User: I have a 65-residue minibinder aimed at a phage head-tail joining protein from Eubacteriales. How does it sit on the target?

Target: MRKMNQRIIISKYIGEVQNDNGFDEPTWDDEYYSCWSAFKQVSGKEFISAKANNSENIVTFTVRYCNKTKVLLEVGETKKYKVIYKNNDYDILFCSDYNNLHQWIDIKAEVKV

Starting design: SQQQQLDQELYSLEQQYYEAWNELDELDKKPDHKSPAGRRKRRRIKAKIARLLAKIEAVEAKMQQ

Backbone model:
């Protein structure tokens, strides 16, 4: 089993503010939840079975199911979160509760370059 | 610092929690996991998981103070 040794931040969308050009830009609460995770880079074969079409950048963060992370499983709420890992932002593609056991959440994410 | 100490304690507890779940997964692969002895072992592992979760939650509560 992978070790829970990778520190991540789960960041929560809090709203939009206008930039200098008059366009709305998202703002994020980077203090929503910091936690330990298990990290896995998704293989090319797994990419074919997923909906992602830029497969070389997809990773999985596994975190403990808890009050702060279970919100990622709610329809419409997943889009309001991102992962920050080693100073890179990751867009969350989808989250799953392994066998609905309320124990572990797999976060499938893609680095935003 | 106290924050760093709590982070290290949380890391250690989560590794033990993760390992206890792995013990349960390995038990479920055994053909005799539903025997009386297998059921007793399952209860022991689940009790360990519950104790570890309670300790994790206590550490998290301290981190929020």

Model: The binder has two helices, and the predictions give it no reliable position on the target, so its contacts are uncertain. Every structure and effect here is computed, with no binding measurements involved. Each design is compared with its parent, the best design up to that point.

User: What's the binding verdict on N22H in the binder?

Model: Unfavorable: weaker predicted binding. The change replaces a small amide on the first helix with an imidazole ring. Neither version is placed with confidence, so contacts cannot explain the loss. The parent keeps N22.

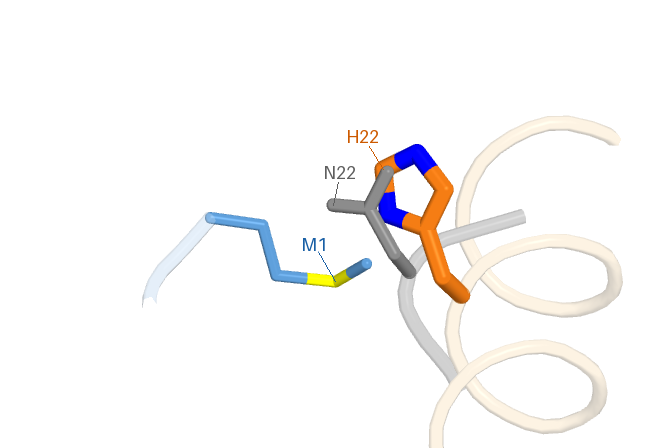
N22H with target M1, showing the old side chain in gray, the new one in orange and the target residue in blue. The close-ups each come from a single predicted structure, whose polar contacts are dashed; the text goes by what most predictions agree on, which may be fewer bonds.

User: Can you tell me whether W21A damages the interface?

Model: Yes, binding is predicted to suffer. Alanine strips a large indole from the first helix, leaving much less surface to bury, though neither design settles on a definite site. W21 stays.

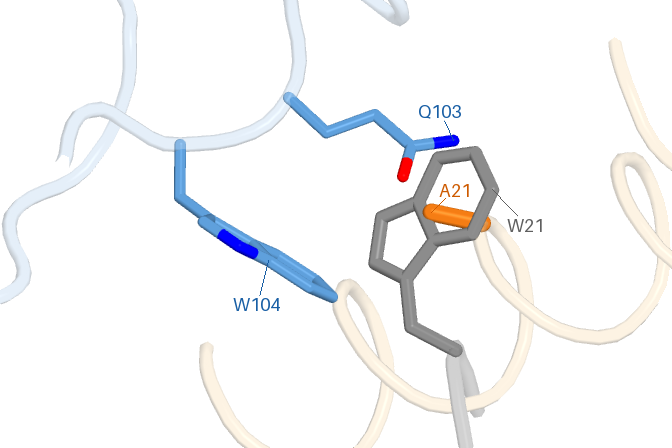
W21A, with target Q103 and W104.

User: Should I worry about what Y18E does to binding?

Model: Yes, binding is predicted to worsen. An aromatic side chain on the first helix becomes a negatively charged one. The binder's position is uncertain before and after, and the change is dropped.

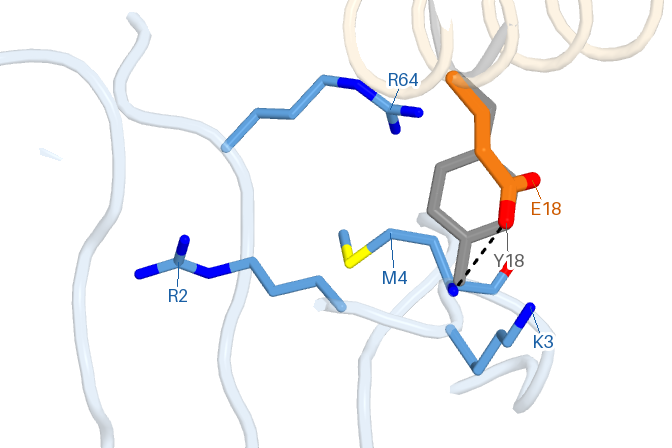
Y18E, with the parent overlaid on the new pose beside target R2, K3, M4 and R64.

User: What's the verdict on Y18F?

Model: Unfavorable: modelled binding is weaker. Phenylalanine keeps the ring and loses only the hydroxyl, but without a dependable pose I cannot point to a lost hydrogen bond. Y18 stays.

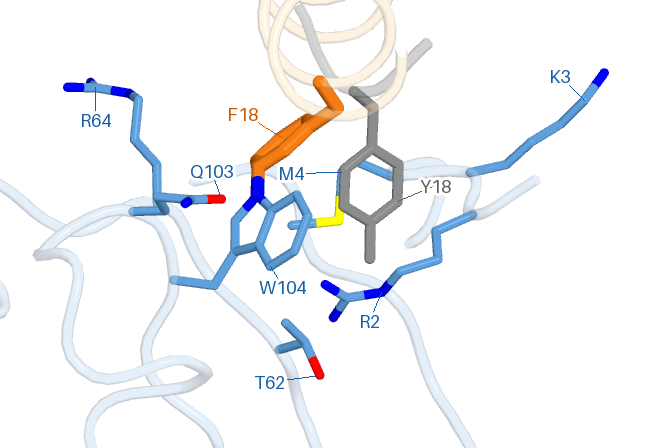
Y18F, with target residues including R2, K3, M4, R64 and W104.

User: Does Y11M harm the interface?

Model: No, predicted binding holds about level. Methionine offers a flexible, nonpolar substitute for this first-helix ring. The placement remains unresolved, and with no gain the parent keeps Y11.

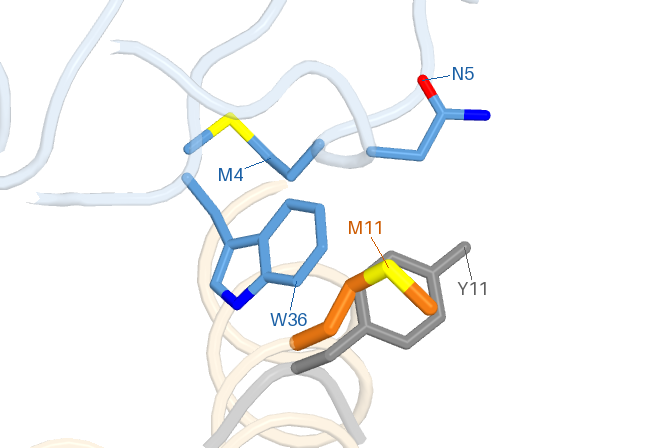
Y11M, with target M4, N5 and W36.

User: Is N22F a cause for concern?

Model: Yes, it is expected to weaken binding. Like histidine, phenylalanine puts a ring where the amide was. Extra bulk may be unwelcome here, though no trustworthy contacts support that inference. N22 remains.

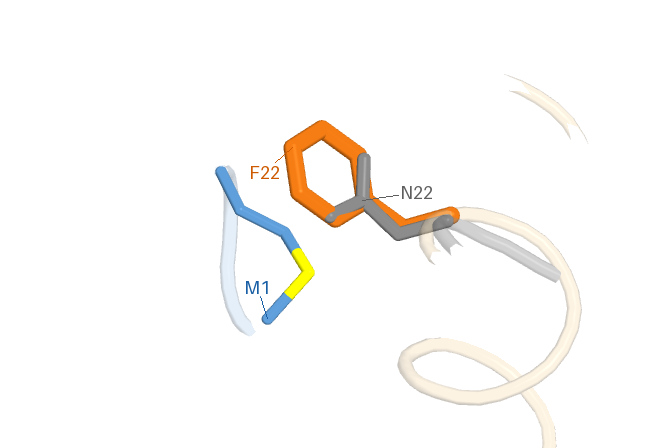
N22F, with target M1.

User: How does binding fare with E14W?

Model: Unfavorably: it is predicted to weaken. The change trades a negative charge on the first helix for the largest aromatic side chain, and the binder still has no clear site. It is not kept.

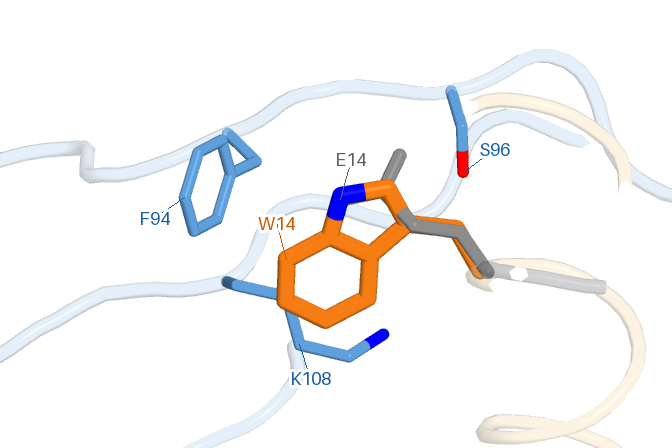
E14W, with the parent overlaid on the new pose beside target F94, S96 and K108.

User: Could you tell me whether D7F hurts the interface?

Model: Yes, computed binding suffers. A short acid near the start of the first helix becomes a nonpolar ring that cannot form salt bridges. Both poses are too uncertain to show whether that matters. D7 stays.

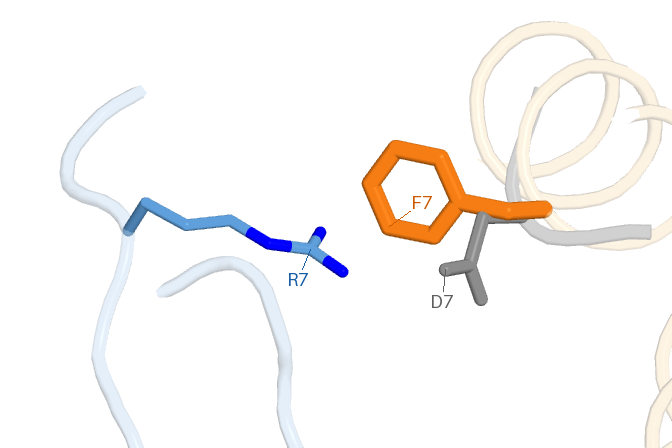
D7F, with the parent overlaid on the new pose beside target R7.

User: Should I be concerned about E14F?

Model: Yes, binding is predicted to be worse than the parent's. Phenylalanine is smaller than tryptophan, but it also removes the charge and leaves the binder's position in doubt. The parent is unchanged.

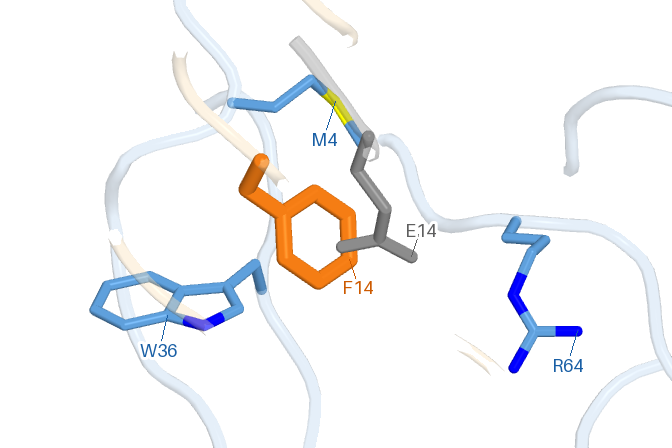
E14F, with target M4, W36 and R64.

User: What's the call on W21L?

Model: Unfavorable: weaker binding is expected. Leucine retains more nonpolar bulk than alanine, yet it too falls short of tryptophan. There are no firm contacts to say why, and W21 is retained.

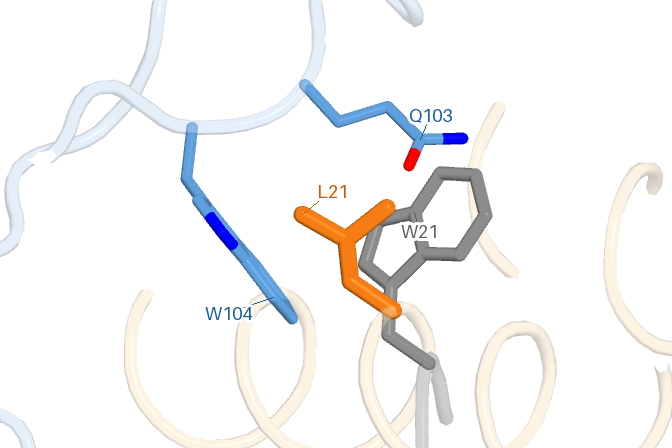
W21L, with target Q103 and W104.

User: Would I56E damage the interface?

Model: Yes, modelled binding declines. This puts a charge in place of a branched hydrocarbon on the second helix. That could disturb packing within the binder or against the target, but the uncertain poses cannot distinguish the two. I56 stays.

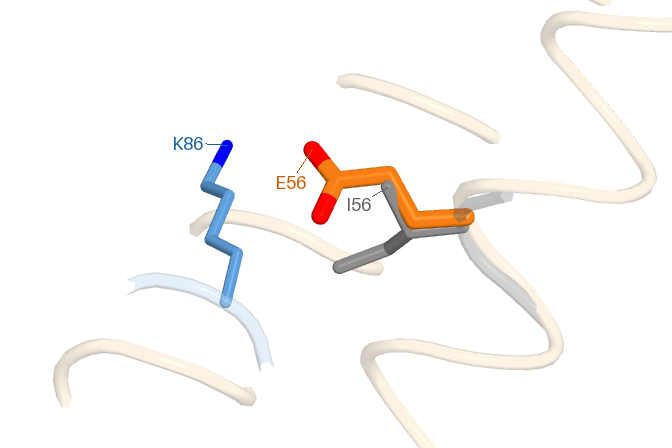
I56E, with the parent overlaid on the new pose beside target K86.

User: Do I need to worry about W21M?

Model: Yes, predicted binding worsens, again without a settled pose, so the change is dropped. Alanine, leucine and methionine all trail tryptophan, which suggests that its size or flat ring matters beyond simply being nonpolar.

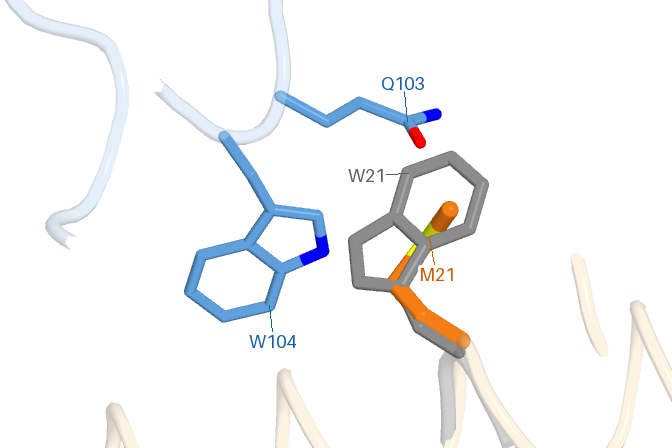
W21M, with target Q103 and W104.

User: What's the binding verdict on Y18A?

Model: Indifferent: no real change is predicted, and the parent stands. Removing the whole ring is tolerated even though removing just its hydroxyl is not. With the binder's placement still unclear, contacts do not explain this.

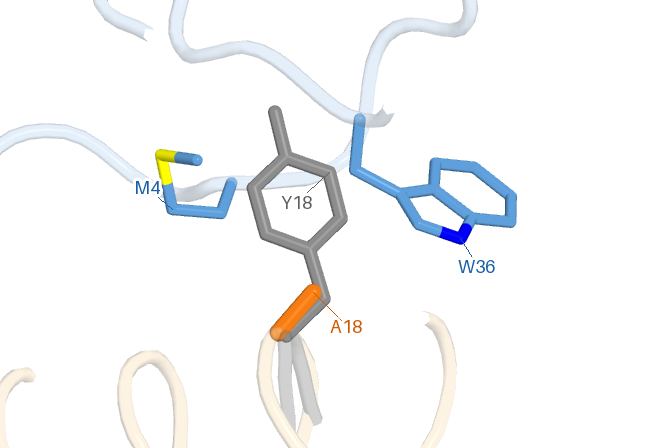
Y18A, with the parent overlaid on the new pose beside target M4 and W36.

User: Can you say whether Y18H impairs the interface?

Model: Yes, binding is expected to suffer. Histidine supplies a smaller, more polar ring and brings no reliable pose. The substitutions at this position follow no simple trend in size or polarity, and Y18 stays.

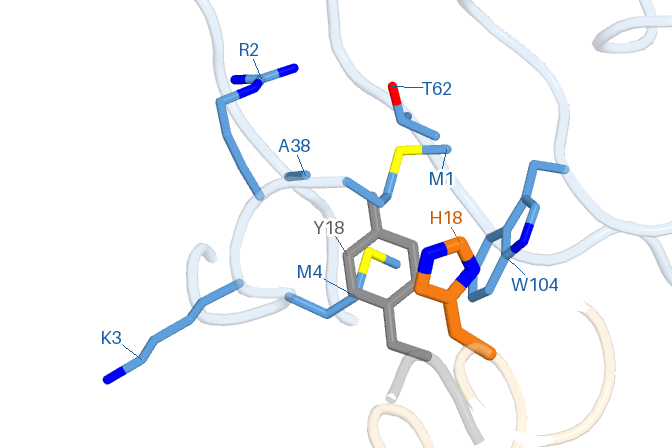
Y18H, with target residues including M1, R2, K3, M4 and W104.

User: Should I worry about what Y17H does to binding?

Model: No, it is predicted to enhance binding greatly. With tyrosine at this first-helix position, the binder has no dependable placement. With histidine it takes up a defined one, and H17 rests against target R64 and W104, both on strands. The smaller ring plausibly fits beside the arginine and indole where tyrosine cannot.

In this pose, binder E14 lies against target W36 and R64 and forms a salt bridge with the latter. Binder L10 touches target W36, and binder Y18 touches target M4. The Y17H design becomes the parent.

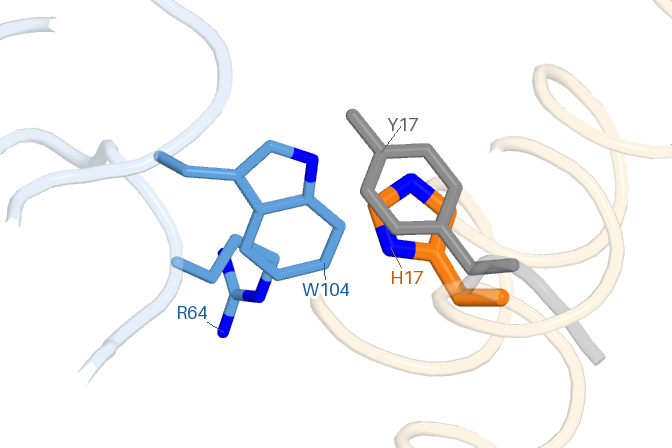
Y17H, with target R64 and W104.

User: What's the verdict on E14F in this parent?

Model: Favorable: much stronger predicted binding. F14 gives up the glutamate's salt bridge to target R64, but keeps the packing against W36 and R64 and adds target M4 and W104. Two indoles, a methionine and an arginine's flat face are good partners for a phenyl ring, so the added burial probably outweighs the lost charge pair.

Other contacts shift too. Binder Y18 moves from target M4 to M1, R2 and K3, binder H17 leaves target R64, and binder L10 leaves target W36.

The same change is unfavorable in the starting design, so its benefit depends on Y17H, perhaps because H17 establishes a pose that the ring can exploit. Y17H/E14F is now the parent.

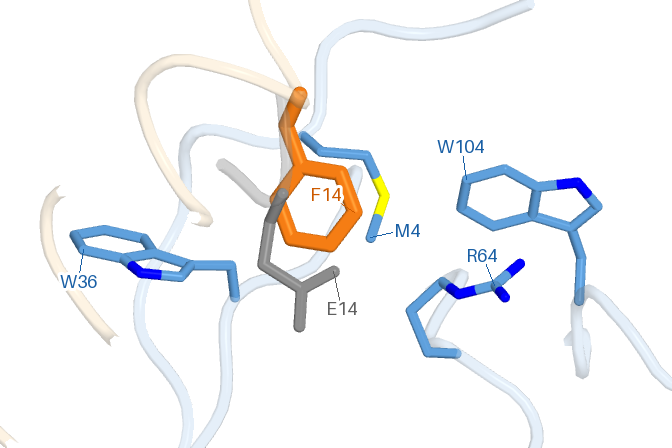
E14F, with target M4, W36, R64 and W104.

User: Does Y11K damage the interface?

Model: Yes, predicted binding suffers severely. In the parent, Y11 lies against target N5 and W36. With lysine there, the whole binder loses its defined position. A flexible, charged chain is probably a poor replacement for a ring beside that indole. The neutral Y11M result comes from a parent with no settled pose, so it does not show whether methionine would serve here. Y11 stays.

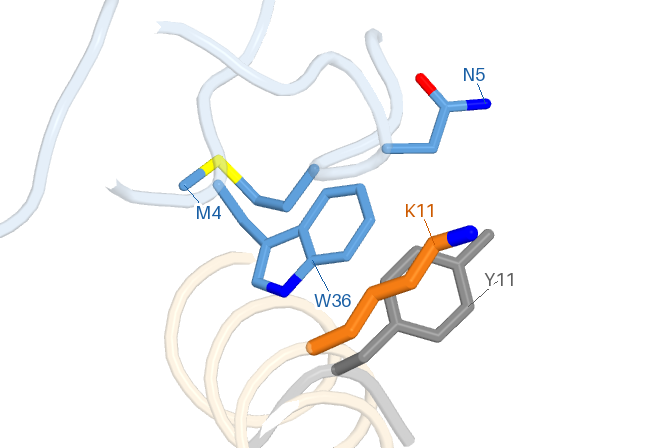
Y11K, with target M4, N5 and W36.

User: Is L10S anything to worry about?

Model: Yes, binding is predicted to worsen sharply. L10, on the first helix, makes no consistent contact with the target in the parent, yet serine leaves the binder without a reliable pose. Direct contacts do not explain that. Leucine may support the binder's own fold, since serine is small, polar and less inclined to form a helix. L10 is kept.

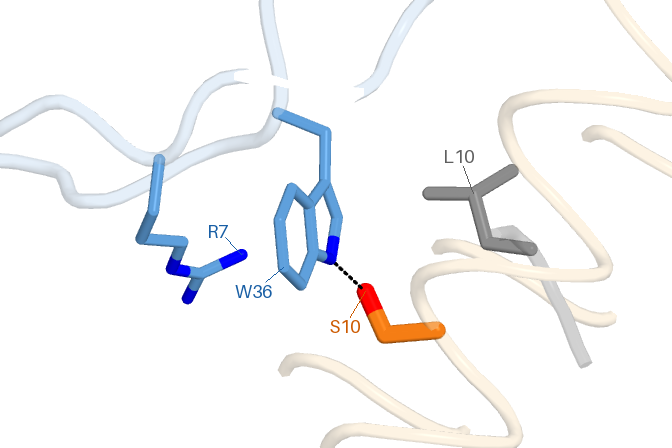
L10S, with target R7 and W36.

User: Which design is best overall?

Model: Y17H/E14F, which has a confidently modelled interface and far better predicted binding than the starting design.

Final design: SQQQQLDQELYSLFQQHYEAWNELDELDKKPDHKSPAGRRKRRRIKAKIARLLAKIEAVEAKMQQ

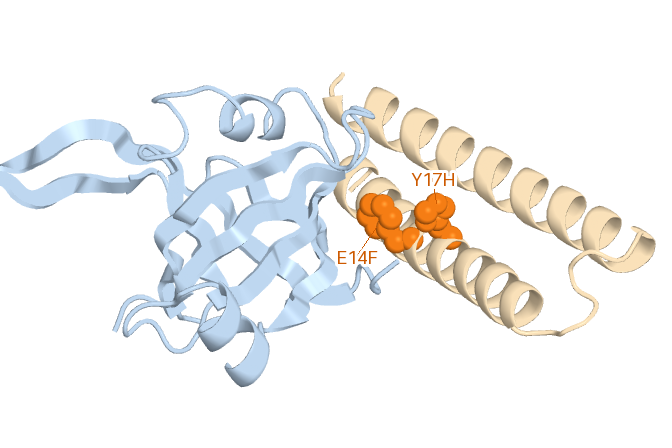
The whole final complex, with the target in pale blue, the binder in pale orange and the changed side chains F14 and H17 as orange spheres.

User: What does this target want from a binder?

Model: The predictions favor a helix that lays rings across target M4, W36, R64 and W104. At the center, they favor histidine at binder position 17 against target W104, together with phenylalanine at 14, which touches all four. Binder Y11 extends the aromatic surface to target N5 and W36. Toward the other end, binder Y18 covers the target's M1, R2 and K3 loop, and binder W21 also meets M1.

Polar contacts surround this patch. Binder D7 forms a salt bridge with target R7 and a hydrogen bond to W36, while binder Q15 hydrogen-bonds to the backbone of target M4. From the second helix, I56 and E60 press against target R64, and E57 and E60 form salt bridges with it. This suggests keeping acids at 7, 57 and 60, a hydrogen-bonding group at 15 and a nonpolar side chain at 56, although no design tests 15, 57 or 60.

The predictions argue most strongly against lysine at 11 and serine at 10, even though L10 has no steady hold on the target. Smaller side chains at 21, rings at 7 or 22, an acid at 56, and glutamate, phenylalanine or histidine at 18 are also disfavored, though that evidence comes only from the uncertainly placed starting design. So is phenylalanine or tryptophan at 14 while tyrosine remains at 17: the predictions favor F14 when H17 is there with it.